Target, a DUF86 domain-containing protein from Cyanophyceae: MMERQLAEFLQDILDTIADIETFTDNVEFEAFQVNREKVLAVIKSIEILGEAVKKVPDYIRSQYPDIPWRSIAGMRDVLVHEYWGIDVNIIWATVQEGLPSLKAAIAEIATDVSES

Starting binder, a 126-residue nanobody: EVQLVESGGGVVQPGGSLRLSCAASGFTFSIALMYWYRQAAGIERELIASINSSGSTKYVDSVKGRFTISRDNSENTMYLQMNSLRAEDTGLYYCAKLKNGFLVADDYLKDELLVWGQGTLVTVSS

Here is the predicted structure of the unmutated complex.
């Protein structure tokens, strides 16, 4: 029961990352920053991602201490508070630098959960 | 491991110039959002400039027009050209990057969310 809910949360995370990858595929920063629709779609997806990460249980988080769980979960809280002033450069850095490492980590967790 | 090493600090007279360097290793420099911070004695660190992977820059008002941030991705190095230096520019200058590239509040880039260099001292005195 708990394992199936966890697998669903992990898949939600991976699906949200895939959405962001789709929105930014073959897009240069200069085009991204002036495309309000795309920027807002990525911001919303980052908010969804942060909320989904909050659902990962503490016993999993403690097994993967290299993942910055608080920083990732706090993206939603930061977005809710800072939505009107968020720097597009930070959003772009999240997409380019942060998401690939998170995706790899979540995929590893999903594999470990399915094998136990 | 991520390492950031600042250099180029020194003593300079008001109106003078300095060029700081930040040598980076342990991560893919070309995709990273990079920052310069400074800290005067007894004051918290302040953000002064940023440069993203595409070369887009931002500056705080107090340095705009006097400081230029730049990067050389082939050398994994970020620079800060400081011109028209003033006594108020005295302090430790740090380069920094986001841990793992995750989104943070830009008003509150907290120490635990950044990787820091050791700092290089800039002293502006007559």
């Amino acid at each position: 029961m708990m394992e199936r809910q966890l697998a669903e949360f992990l898949q939600d995370i991976l699906d949200t990352i895939a959405d962001i990858e789709t929105f930014t595929d073959n897009v240069e920063f200069e085009a991204f920053q002036v495309n309000r629709e795309k920027v807002l779609a990525v911001i919303k997806s980052i908010e969804i991602l942060g909320e989904a990460v909050k659902k990962v249980p503490d016993y999993i988080r403690s097994q993967y201490p290299d993942i910055p769980w608080r920083s990732i979960a706090g993206m939603r809280d930061v977005l809710v508070h800072e939505y009107w002033g968020i720097d597009v450069n930070i959003i772009w850095a999240t997409v380019q630098e942060g998401l690939p490492s998170l995706k790899a980590a979540i995929a590893e967790i999903a594999t470990d959960v399915s094998e136990s | 491991e991520v390492q950031l090493v600042e250099s180029g600090g020194g003593v300079v007279q008001p109106g003078g110039s300095l060029r700081l360097s930040c040598a980076a290793s342990g991560f893919t420099f070309s995709i990273a959002l990079m920052y310069w911070y400074r800290q005067a004695a007894g004051i918290e660190r302040e953000l002064i400039a940023s440069i993203n992977s595409s070369g887009s820059t931002k500056y705080v008002d107090s340095v705009k027009g006097r400081f230029t941030i730049s990067r050389d991705n082939s050398e994994n190095t970020m620079y800060l050209q400081m011109n028209s230096l003033r006594a108020e520019d005295t302090g430790l200058y740090y380069c920094a990057k986001l841990k793992n590239g995750f989104l943070v509040a830009d008003d509150y880039l907290k120490d635990e969310l950044l990787v820091w260099g050791q700092g290089t001292l800039v002293t502006v005195s007559s």

The site was largely helical, comprising target Phe29 and residues from Pro68 to Leu102. It combined hydrophobic surface with the acidic target residues Glu82, Asp87 and Glu97. All structures and binding effects described here were computed, not measured in a laboratory.

Numbering is sequential along each chain rather than by an antibody scheme. Each step mutated the best binder so far, called the parent.

## Step 1: positions 31 and 104

The mutations p.Ile31Tyr/p.Val104Leu enlarged a CDR1 residue lying against target Glu97 and a CDR3 residue grazing target Val78. The predicted interaction matched the parent's. Binder Tyr31 still met Glu97 and Leu104 reached target Ser71, but binder Leu103 lost its backbone hydrogen bond to target Thr94. Gains and losses may have cancelled, and the parent was retained.

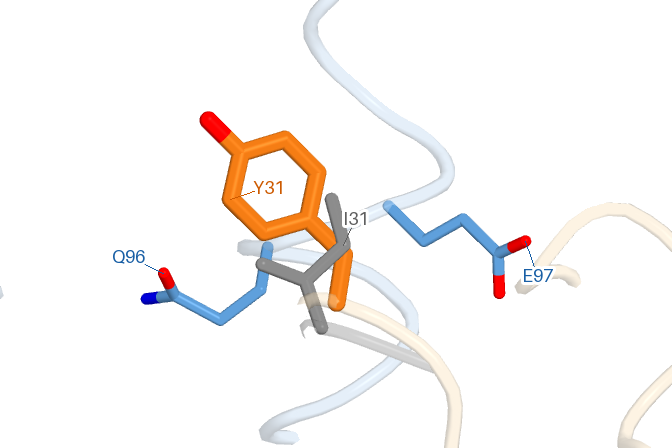
Position 31 in p.Ile31Tyr, with the old side chain gray, the new one orange, and target Gln96 and Glu97 blue. These views use one predicted model apiece and draw its polar contacts as dashes; only those that persist from model to model count as bonds in the text.

## Step 2: position 106

In CDR3, p.Asp106Gly removed a negative charge near target Glu82. Predicted affinity came out even with the parent's. Glycine made no lasting contact, so the like-charge pairing had perhaps cost little.

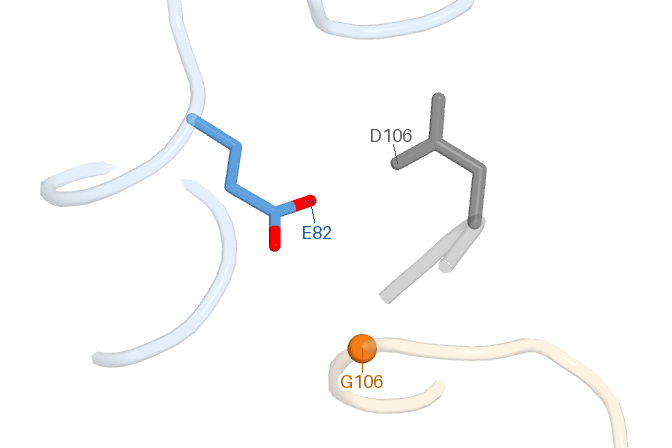
Overlay for p.Asp106Gly beside target Glu82.

## Step 3: positions 33 and 97

The pair p.Leu33Gly/p.Lys97Ser replaced a CDR1 leucine resting on target Asn89, Ile90 and Ala93, and a CDR3 lysine salt-bridged to target Glu97. The modelled hold loosened greatly, leaving no reliable binding geometry. Lost packing, lost charge pairing or both could have been responsible.

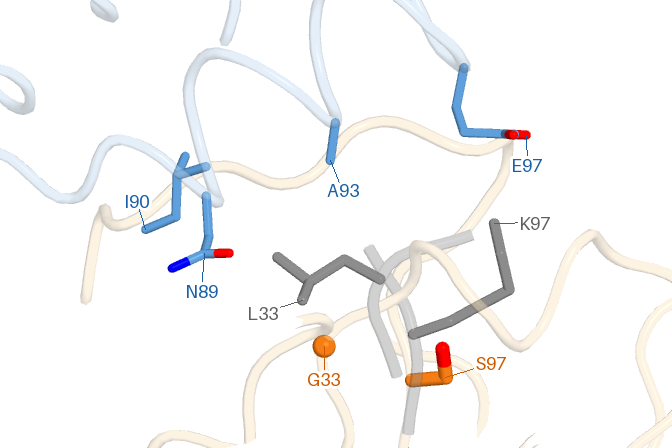
The p.Leu33Gly/p.Lys97Ser sites with target Asn89, Ile90, Ala93 and Glu97.

## Step 4: position 105

The mutation p.Ala105Gly trimmed a CDR3 residue that only brushed target Val78. It made for an essentially unchanged binder in the prediction. Glycine brushed the same residue, suggesting that the methyl group contributed little.

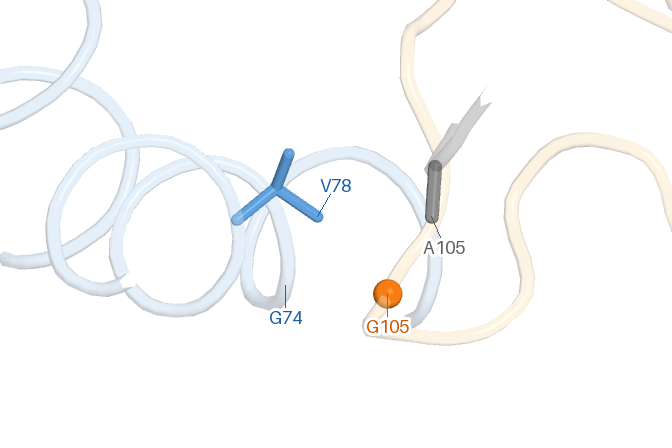
Overlay for p.Ala105Gly near target Gly74 and Val78.

## Step 5: positions 33 and 100

In p.Leu33His/p.Asn100Glu, the leucine against target Asn89, Ile90 and Ala93 changed along with a CDR3 asparagine against target Pro68. The variant was predicted to engage far less strongly than the parent and could not be placed reliably. Histidine may have fitted poorly, but the added negative charge could also have mattered.

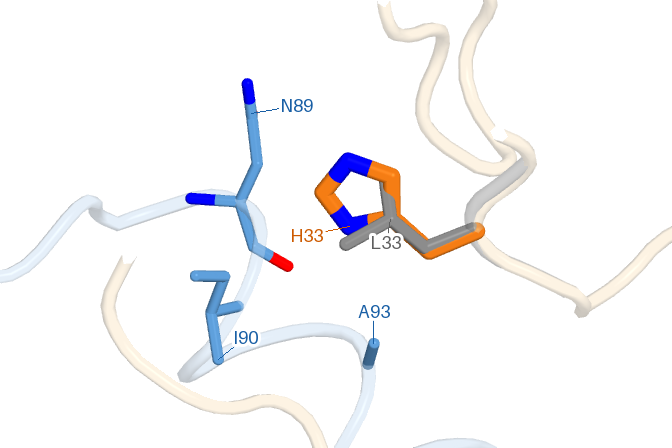
The p.Leu33His mutation laid onto the parent's pose, with target Asn89, Ile90 and Ala93.

## Step 6: position 52

In CDR2, p.Asn52Leu replaced a residue that touched target Phe29 and Asn89 and hydrogen-bonded to the latter. The computed interaction was far weaker than the parent's, with no trustworthy pose. Leucine's side chain cannot form that bond, which this particular parent may have needed.

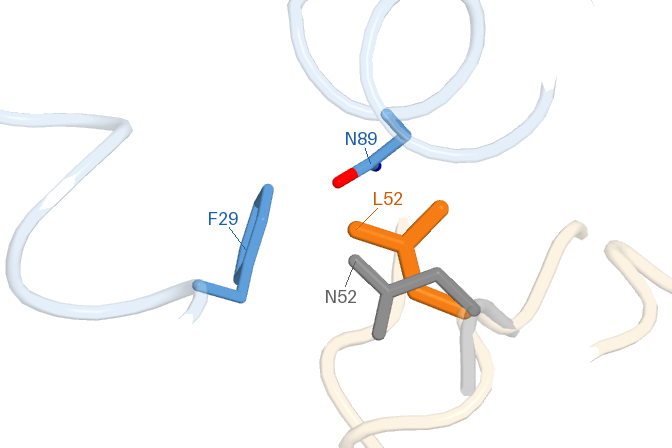
The p.Asn52Leu variant laid onto the parent's pose, with target Phe29 and Asn89.

## Step 7: position 53

The mutation p.Ser53Met lengthened a CDR2 residue in faint contact with target Trp92. Predicted affinity fell far behind the parent's, and the binder's placement became uncertain. There may have been too little room for methionine.

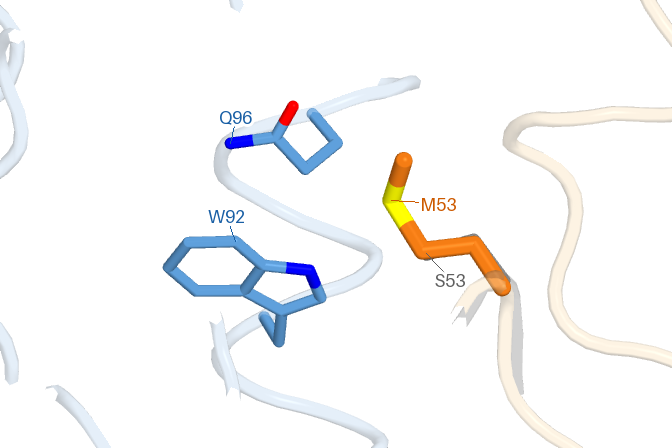
The p.Ser53Met variant laid onto the parent's pose, with target Trp92 and Gln96.

## Step 8: position 33

With p.Leu33Asn, only the leucine facing target Asn89, Ile90 and Ala93 changed. The predicted hold loosened sharply, and no dependable pose emerged. Asparagine is similar in size but polar, so the position probably needed hydrophobic packing, consistent with steps 3 and 5.

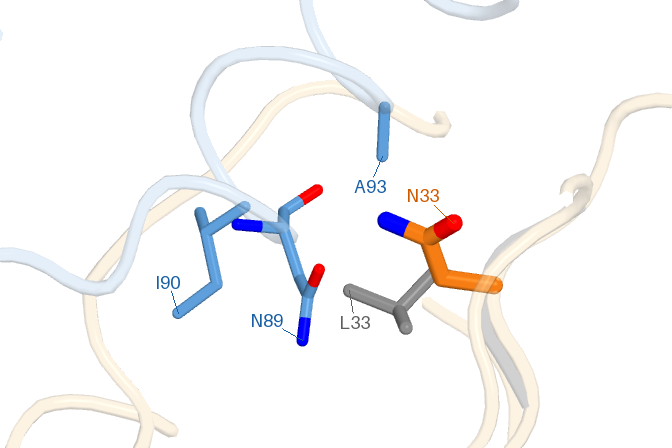
The p.Leu33Asn variant laid onto the parent's pose, with target Asn89, Ile90 and Ala93.

## Step 9: position 31

Still on the starting design, p.Ile31Lys replaced the isoleucine against target Glu97. This made for a better predicted binder, which became the parent. Lysine contacted both Gln96 and Glu97 of the target. Its positive charge probably suited the acidic surroundings, an attraction that neither isoleucine nor tyrosine offered.

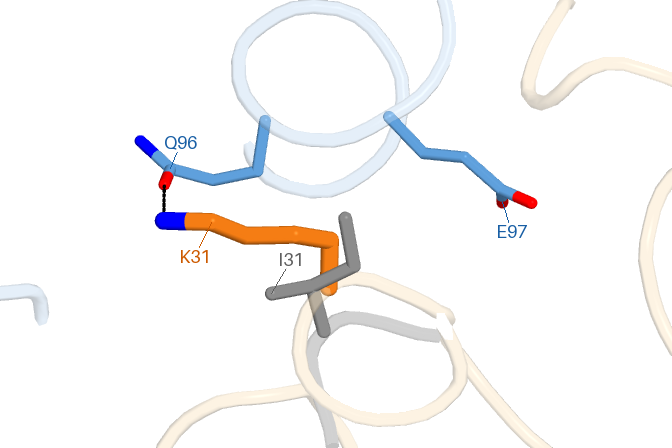
The p.Ile31Lys site with target Gln96 and Glu97.

## Step 10: position 106

The mutation p.Asp106Lys reversed a charge that, in the new parent, formed a salt bridge with target Arg70. The variant was predicted to engage about as strongly as the parent and was not kept. Lysine lay against target Glu82 instead, perhaps trading one favorable contact for another.

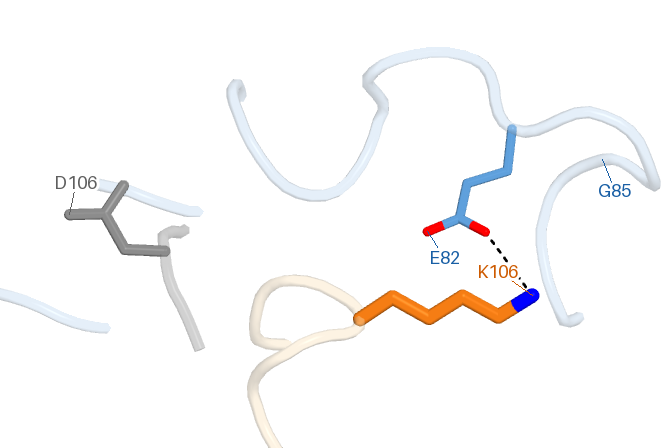
Overlay for p.Asp106Lys near target Glu82 and Gly85.

## Step 11: position 58

In CDR2, p.Lys58Thr removed a salt bridge to target Asp87. The modelled interaction matched the parent's. Threonine merely skimmed target Asn89, suggesting that the bridge added little, as is common for charge pairs exposed to water.

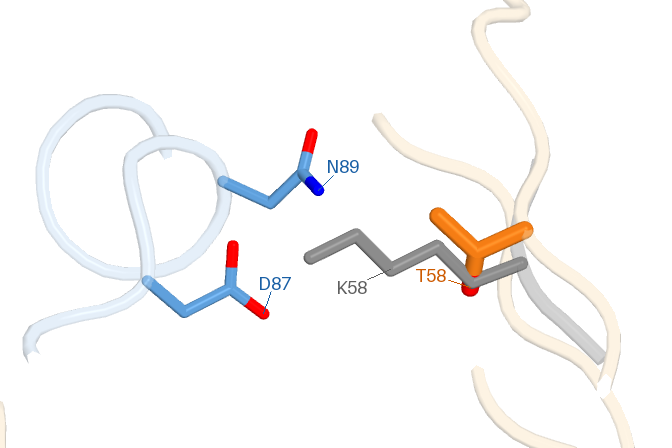
The p.Lys58Thr site with target Asp87 and Asn89.

## Step 12: positions 106 and 113

The pair p.Asp106Lys/p.Leu113Asn changed the partner of target Arg70 and a CDR3 leucine with no persistent target contact. Predicted affinity came out ahead, and both mutations were carried forward. Binder Lys106 only grazed target Glu82, while binder Asn113 found no stable partner. Comparison with step 10 implicated the asparagine, alone or together with the lysine, but the contacts did not explain the gain.

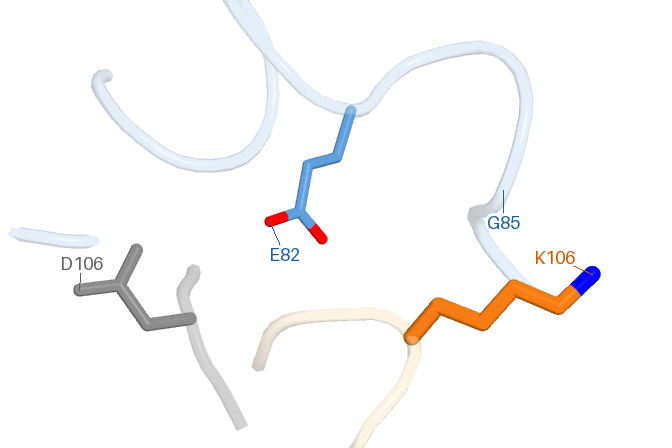
Overlay for p.Asp106Lys with target Glu82 and Gly85.

## Step 13: position 101

In CDR3, p.Gly101Pro replaced a glycine whose backbone hydrogen-bonded to target Thr94. The predicted hold tightened, and the variant became the parent. Proline gave up the backbone-to-backbone bond but kept another to Thr94, and packed against target Glu97 and Gly98.

Neighboring contacts shifted too: binder Asn100 and Phe102 reached target Ser71, and binder Val104 met target Met75, while binder Leu103 lost contacts with target Met75, Leu79 and Thr94. Proline probably both added packing and stiffened the loop in a suitable shape.

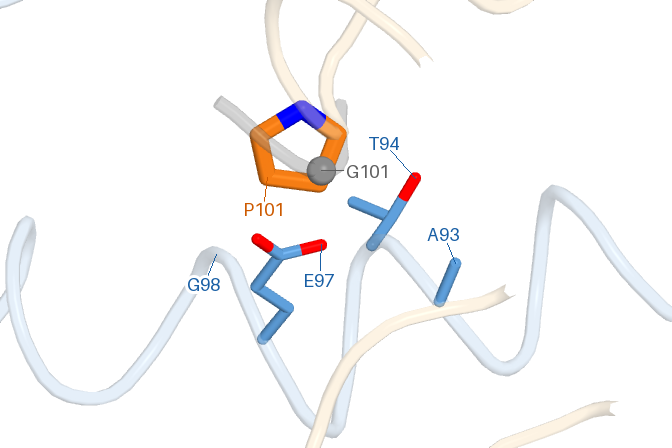
The p.Gly101Pro site with target Ala93, Thr94, Glu97 and Gly98.

## Step 14: positions 102 and 105

The pair p.Phe102Gln/p.Ala105Leu replaced a CDR3 ring nestled among target Pro68, Ser71, Ile72, Met75, Thr94, Gly98 and Leu102, and an alanine brushing target Val78 and Ile86. The variant was predicted to engage far less strongly than the parent. Glutamine retained only the Gly98 contact and hydrogen-bonded to target Ser101, while leucine scarcely reached Val78. Lost hydrophobic burial was the likely cause, although neither mutation was tested alone.

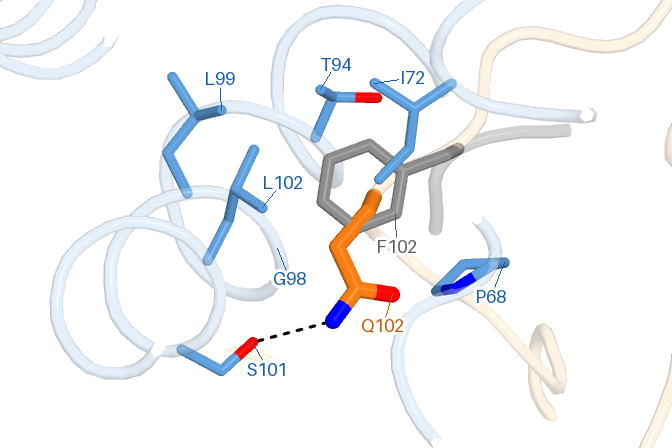
The p.Phe102Gln site with target Pro68, Ile72, Gly98, Ser101 and Leu102.

## Step 15: positions 31 and 54

In p.Lys31Gln/p.Ser54Leu, the lysine against target Gln96 and Glu97 changed along with a CDR2 serine that touched target Phe29 and hydrogen-bonded to target Trp92. The computed interaction was weaker than the parent's. Glutamine kept both neighbors, and leucine met target Glu28, Phe29 and Trp92. The extra packing apparently failed to repay the lost charge, the lost hydrogen bond, or both.

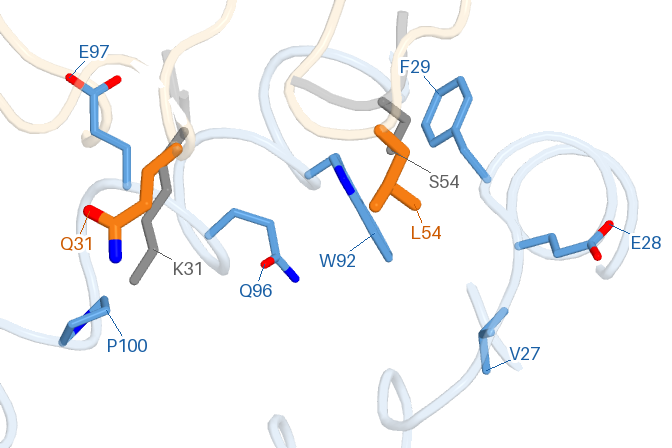
The p.Lys31Gln/p.Ser54Leu sites with target Glu28, Phe29, Trp92, Gln96 and Glu97.

## Step 16: position 102

The mutation p.Phe102Tyr added a hydroxyl to the ring in the target's patch around Ile72 and Met75. Predicted affinity came out even. Tyrosine kept most contacts, losing target Leu102 but hydrogen-bonding to the backbone of target Gly98. The aromatic ring seemed to be what mattered.

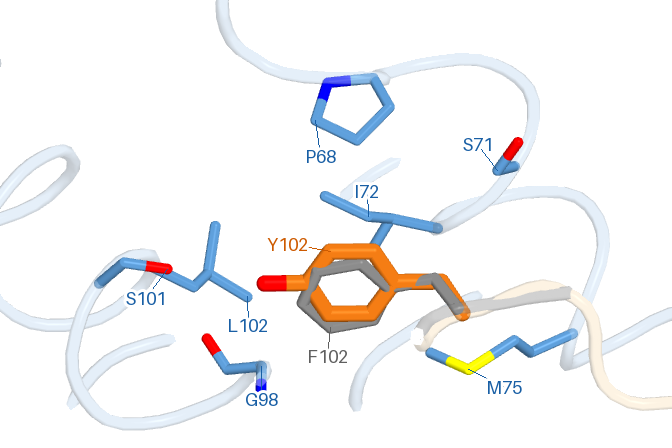
The p.Phe102Tyr site with target Pro68, Ile72, Met75, Gly98 and Leu102.

## Step 17: position 56

In CDR2, p.Ser56Ala removed the hydroxyl from a residue against target Phe29. The modelled hold was essentially unchanged. Alanine preserved the contact, so the hydroxyl appeared dispensable.

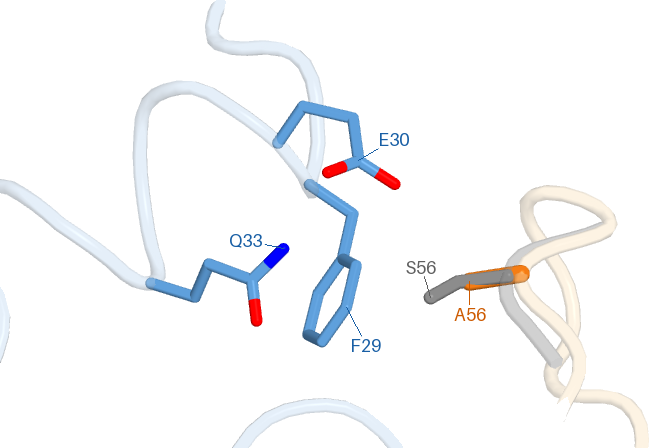
The p.Ser56Ala site with target Phe29, Glu30 and Gln33.

## Step 18: position 52

The mutation p.Asn52Leu recurred in the current parent, where asparagine still touched target Phe29 and hydrogen-bonded to target Asn89. This time predicted binding was about unchanged. Leucine packed against both residues, binder Ser54 lost its bond to target Trp92, and binder Lys106 gained one to the backbone of target Trp84. The mutations accepted since step 6 may have made the interface more tolerant.

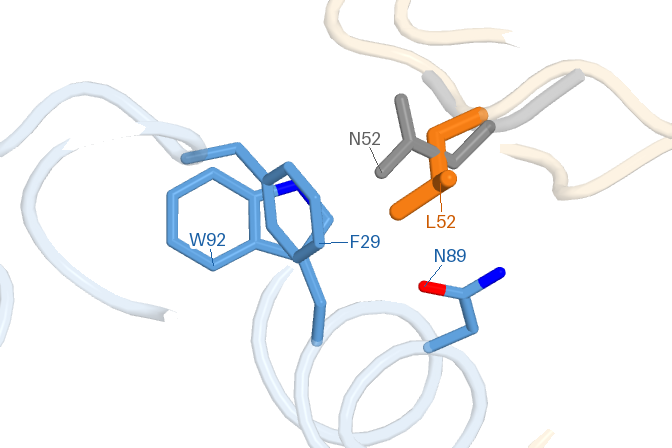
The p.Asn52Leu site with target Phe29, Asn89 and Trp92.

## The resulting design

The best design came from step 13 and carried p.Ile31Lys/p.Gly101Pro/p.Asp106Lys/p.Leu113Asn. It was predicted to bind far better than the start, with a confidently modelled interface.

Final sequence: EVQLVESGGGVVQPGGSLRLSCAASGFTFSKALMYWYRQAAGIERELIASINSSGSTKYVDSVKGRFTISRDNSENTMYLQMNSLRAEDTGLYYCAKLKNPFLVAKDYLKDENLVWGQGTLVTVSS

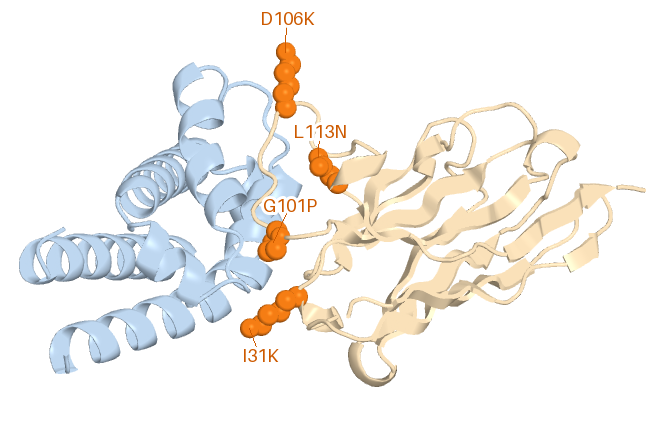
The final complex, with the target pale blue, the binder pale orange and side chains differing from the start as orange spheres.

The predictions favored a binder with hydrophobic Leu33 against target Asn89 and Ala93, and an aromatic residue at 102 in the patch around target Ile72 and Met75. They also favored proline at 101 beside target Thr94 and lysine at 31 near target Glu97, which was salt-bridged to binder Lys97. Small polar residues at binder positions 52 to 54 suited target Phe29, Asn89 and Trp92. Binder Lys106 and Asn113 helped as a pair, for reasons the contacts left unclear.

Binder positions 56, 58 and 105 tolerated smaller side chains. The predictions argued against a polar residue at 33 or bulk at 53 and, less directly, against losing the ring at 102. Leucine at 52 was costly in one parent and neutral in another, so a mutation's predicted effect depended on the design that received it.